Fitting a helical minibinder to a phage minor tail protein

A surface that mixes hydrophobic side chains with carboxylates poses a chemical problem: a binder must cover the former without leaving the latter stripped of water and short of partners. The site considered here, formed mostly by strands and loops on a minor tail protein from an unclassified Caudoviricetes phage, was such a surface.

Target sequence: MAKLVEAKRASYGLTVRQQIHQHLVEKLGAMQDRGKPVWAKVYPCDIDGIDNLNMPCVGIDYGDEERVPLMGGCTDYQVPLIFMFRFAPQIGVDEQSLFQYYLGLLQFTILNDPAMRTLAKSIEEVGNNHSIVGVSGVYPGGALVTKLNYRTRLNNPYEKA

Starting binder, 92 residues: SEAERERIAREFDRQQRIVDRELARVEADPGIEPLDKGRARKNAAYLHSQAEKYASSAGSLSLREQRFELWVFSWFFRKFPGLVAVAMRLAA

All structures and outcomes below came from computational prediction, and none was measured.

In the starting model, binder helix 3 laid Phe68, Trp71, Val72, Trp75 and Phe76 across the target's strands. On either side, binder Arg67 formed a salt bridge with target Glu66, and binder Lys79 paired with target Asp46 and Asp48. From helix 2, Tyr46 rested against target Asn129. Each mutant was made from, and compared with, the best binder up to that point, called the working design.

1. With Y46A, F68Q and F76S, the binder was predicted to underperform the working design by a wide margin. Binder Tyr46 had met target Asn129, Phe68 had covered target Pro80, Val126 and Lys147, and Phe76 had covered target Asn129, Ile132, Ala143 and Val145. The mutant could not be placed reliably. Exchanging three rings for small or polar groups probably removed too much packing surface, though their shares could not be separated.

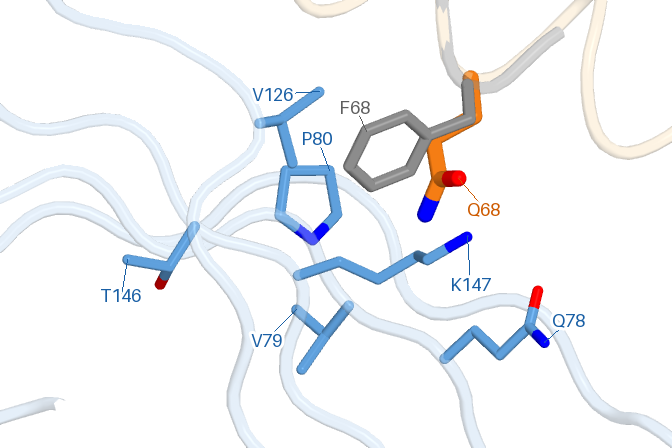
F68Q overlaid on the earlier pose near target Pro80, Val126 and Lys147, with the old side chain gray, the new one orange and target residues blue. In every panel, a dashed line is a polar contact in that particular model; the text follows the consensus of the predictions, so the two can differ.

2. When D36H and G82R were introduced into the working design, predicted binding improved. Neither position had held a stable contact before. Now His36 on binder helix 2 lay against target Val138, and Arg82 on helix 3 against target Val135, while binder Arg39 gained a salt bridge to target Glu95. Better coverage of the two loop valines may have helped, but neither substitution was tested alone. Both were carried forward.

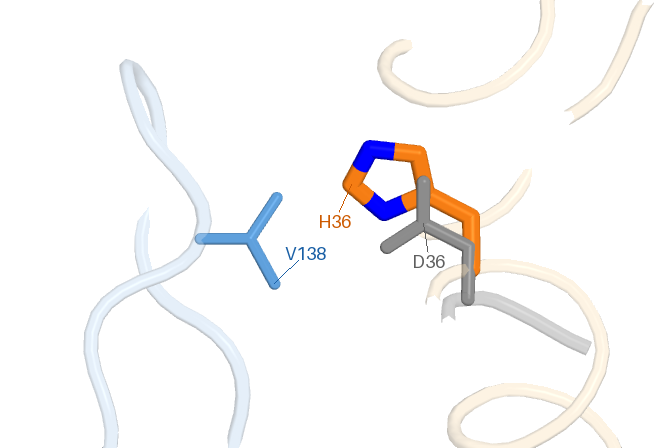
D36H beside target Val138.

3. The predicted outcome for K42G, R67P and V86N, relative to the working design, was a large loss. Binder Lys42 had hydrogen-bonded to target His130, Arg67 had paired with target Glu66, and Val86 had grazed target Val135 and Val138. No dependable binding mode emerged. Besides removing polar partners, glycine and proline both tend to destabilize helices, so the binder's fold may also have suffered.

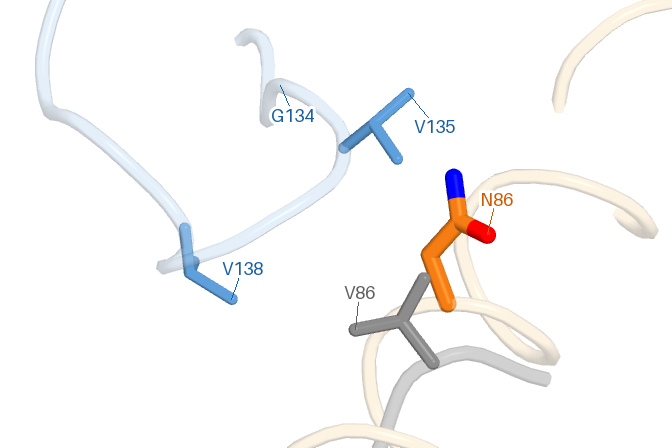
V86N overlaid on the earlier pose, with target Gly134, Val135 and Val138.

4. The sequence containing W75Y was predicted to bind the target more tightly. On binder helix 3, tyrosine kept tryptophan's hydrogen bond to target Asp61 and its packing against target Ile82 and Met84. It also packed against Asp61 itself, while giving up target Ile132. A phenol apparently suited this boundary well, offering a ring to the hydrocarbon and a hydroxyl to the acid. Tyr75 joined the working design.

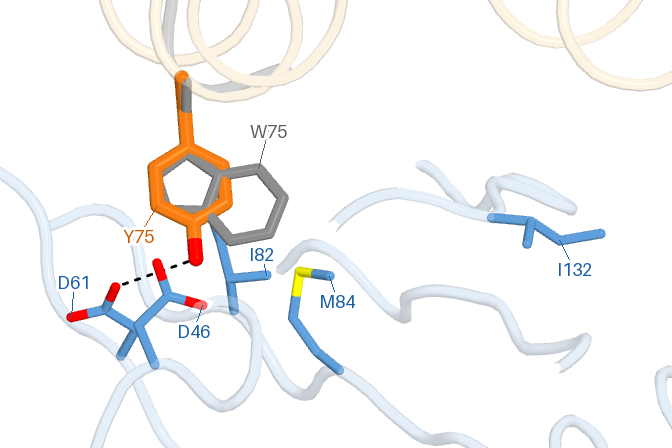
W75Y among target Asp61, Ile82, Met84 and Ile132.

5. Compared with the working design, the binder carrying R67L and Y75M showed a large loss of predicted affinity. Leu67 could not replace the salt bridge to target Glu66. Met75 still lay on the strands, reaching target Tyr62 and Pro80, but made no hydrogen bond to target Asp61. Two target carboxylates thus lost partners, a cost that hydrophobic contact seemingly could not repay.

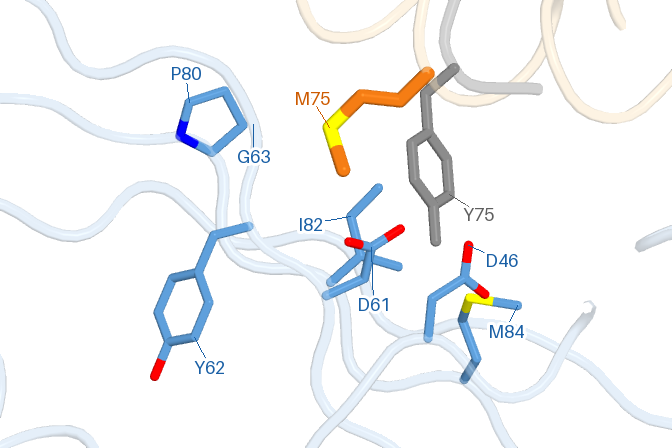
Y75M with target Asp61, Tyr62, Pro80, Ile82 and Met84.

6. The mutant with K53E, F68D and R82Y was computed to perform far below the working design. Binder Lys53 had only brushed target Val126, and Arg82 had by now only a light touch on target Asp48 and Val135. The mutant had no trustworthy pose to inspect. The likeliest cause was Asp68, a short, charged side chain where a ring had covered target Pro80 and Val126, although the other substitutions could have contributed.

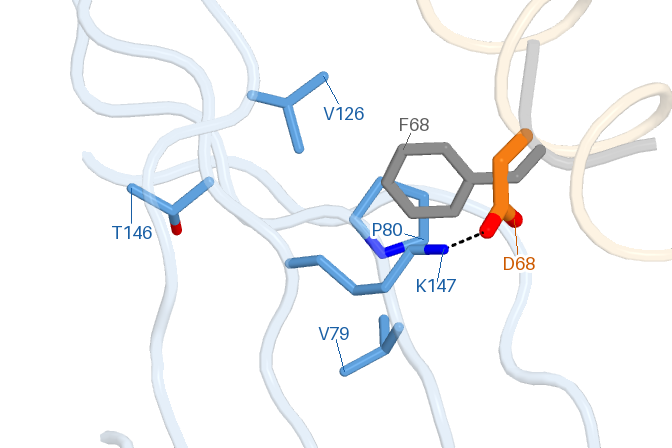
F68D near target Pro80, Val126 and Lys147.

7. When W71F and Y75E were introduced, modelled binding declined sharply. Binder Trp71 had spanned target Tyr62, Gly63, Asp64, Pro80 and Ile82, and phenylalanine offered less surface for that job. Glu75 would have set a negative charge beside target Asp61 while removing the ring from target Ile82 and Met84. Both explanations remained inferences, since the mutant's position on the target was uncertain.

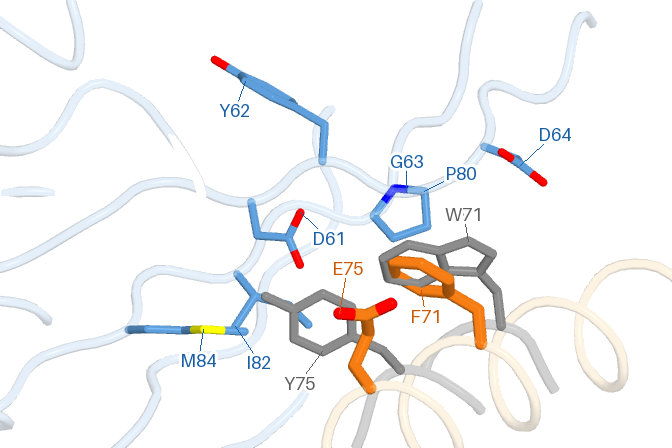
W71F and Y75E with target Asp61, Tyr62, Pro80, Ile82 and Met84.

8. The sequence containing R39Y, E69W and R82K bound more tightly in the prediction. On binder helix 2, Arg39 had made a salt bridge to target Glu95 and a hydrogen bond to the backbone of target Val138. Tyr39 instead hydrogen-bonded to Glu95 and packed against it, as well as against target Val138 and Pro140. Neither Trp69 nor Lys82 engaged the target consistently, which made Tyr39 the plausible, though unproven, source of the gain. All three were kept.

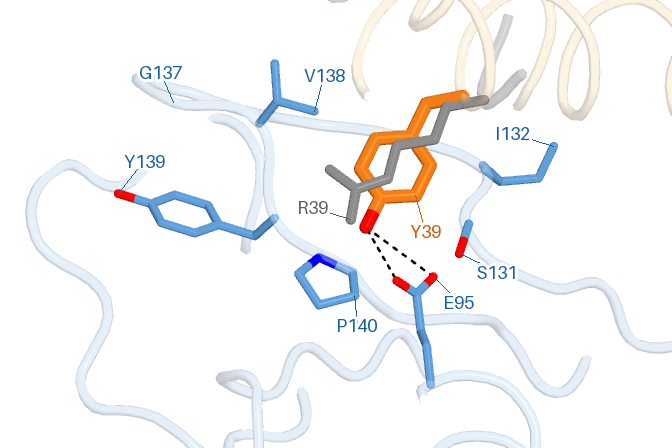
R39Y among target Glu95, Ile132, Val138 and Pro140.

9. For Y39R, F68Y and Y75F, the computed result against the working design was a heavy loss. These substitutions removed the binder ring lying on target Val138 and Pro140, added a hydroxyl near target Pro80 and Val126, and deleted the hydroxyl available to target Asp61. No reliable complex was obtained. Even conservative aromatic exchanges may have mismatched polarity here, but their effect could not be separated from the reversion at 39.

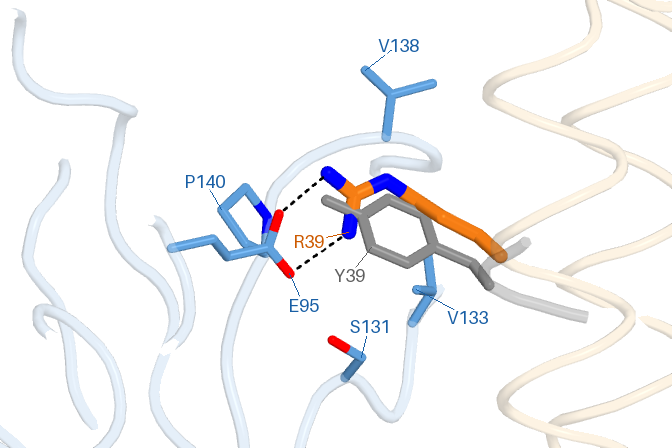
Y39R near target Glu95, Val138 and Pro140.

10. Relative to the working design, the binder carrying N43D and L90E lost predicted affinity. Asn43 on binder helix 2 had packed against target Ser131 and Ile132 and hydrogen-bonded to the latter's backbone, whereas Asp43 merely skimmed this loop. Glu90 lost leucine's faint contact with target Gly137 and Val138. The loop may have preferred a neutral amide, which can donate hydrogen bonds and is easier to desolvate than a carboxylate.

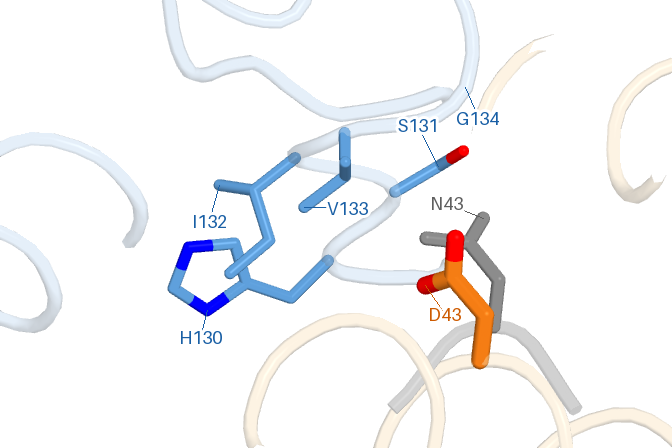
N43D alongside target His130, Ser131, Ile132 and Val133.

11. Assessed alone, F68M gave a binder predicted to fall far short of the working design. Met68 still reached target Pro80 and Lys147 but no longer target Val126. Hydrophobicity alone was therefore not enough. The broad, rigid phenyl ring probably filled this patch in a way that a flexible chain could not.

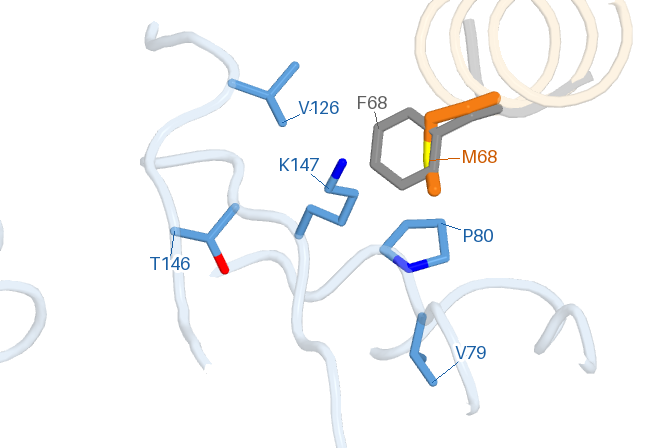
F68M with target Pro80, Val126 and Lys147.

12. When R67K and L90F were introduced, predicted binding declined. Lys67 kept the positive charge, yet the salt bridge to target Glu66 dwindled to a marginal contact, and Phe90 found no lasting partner. Arginine's longer reach and forked guanidinium may have mattered, although the substitution was not isolated.

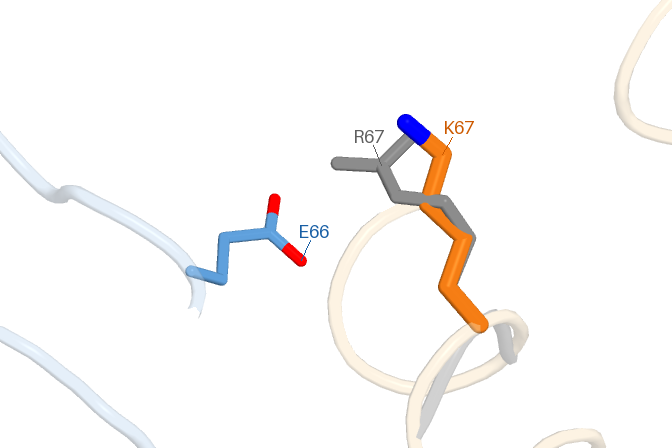
R67K beside target Glu66.

13. The predicted outcome for A87V, set against the working design, was a wash. On binder helix 3, alanine had made no regular contact, and valine just reached target Val138. Meanwhile binder Leu83 lost contact with that residue, and binder Lys79 with target Val133. These small rearrangements apparently cancelled or mattered little, and Ala87 stayed.

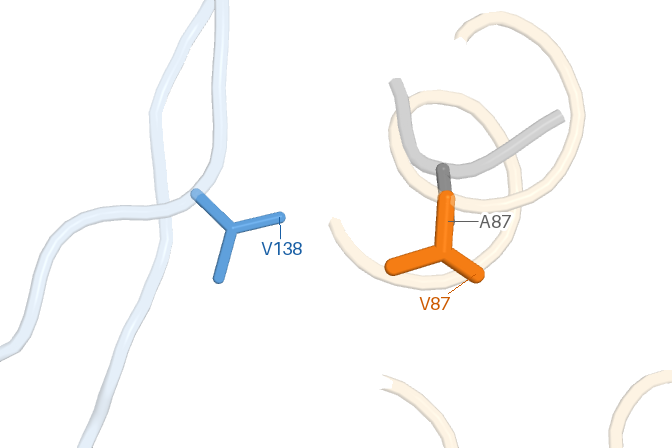
A87V beside target Val138.

14. The sequence containing F76L was predicted to bind much more loosely. Binder Phe76 had sat on target Ala143 and Val145, whereas leucine lost both and only grazed target Asn129. As at position 68, a nonaromatic hydrophobic residue seemed unable to cover the strand surface that the ring had reached.

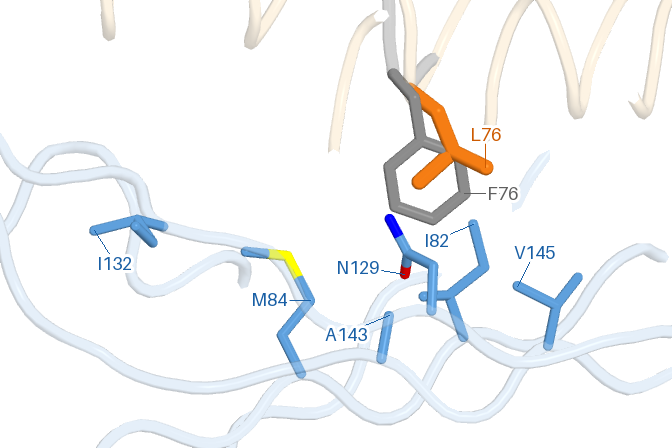
F76L among target Asn129, Ala143 and Val145.

15. Compared with the working design, the binder carrying K42Q and K53R showed essentially no change in predicted affinity. On binder helix 2, Gln42 turned a glancing contact with target His130 into packing and hydrogen bonds, and Arg53 lightly touched target Val126. The added contacts did not explain the flat result, unless they merely replaced bonds to water. Neither substitution was retained.

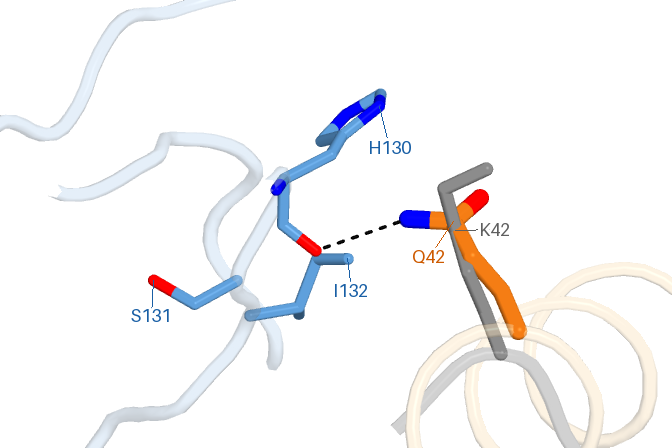
K42Q with target His130, Ser131 and Ile132.

The best design overall was mutant 8, which differed from the start by D36H, R39Y, E69W, W75Y and G82K. It was predicted to bind far better than the starting binder, through a confidently modelled interface.

Final sequence: SEAERERIAREFDRQQRIVDRELARVEADPGIEPLHKGYARKNAAYLHSQAEKYASSAGSLSLREQRFWLWVFSYFFRKFPKLVAVAMRLAA

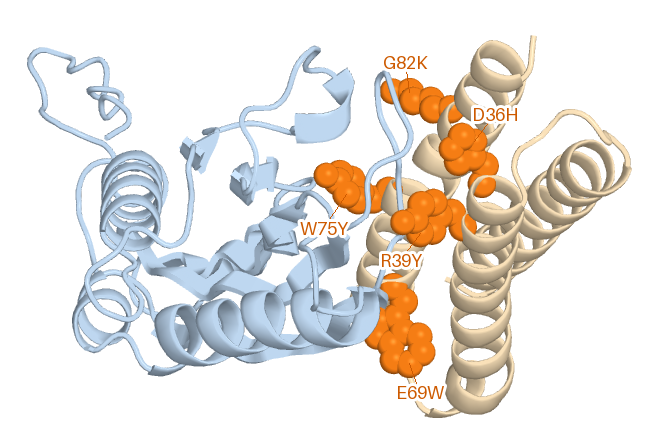
The final complex, with the target pale blue, the binder pale orange and side chains that differ from the start as orange spheres.

The predictions favored an aromatic face on binder helix 3, laid across the target's strands. Single substitutions gave the firmest evidence: phenylalanine at 68 over target Pro80 and Val126, phenylalanine at 76 over target Ala143 and Val145, and tyrosine at 75 where target Asp61 adjoined Ile82 and Met84. Combined substitutions supported, less directly, a broad Trp71 and an Arg67 paired with target Glu66. Binder Lys79 bridged to target Asp46 and Asp48 but was never varied.

On binder helix 2, the favored design had His36 against target Val138, Tyr39 between target Glu95 and Pro140, and neutral Asn43 at the backbone of target Ile132, each tested only alongside other changes. Extra contacts from binder positions 42 and 87 brought no predicted benefit. The predictions disfavored replacing the central rings with aliphatic or small polar side chains, as well as mutants that put acids into the interface, left target carboxylates unpaired, or placed glycine and proline within the contacting helices.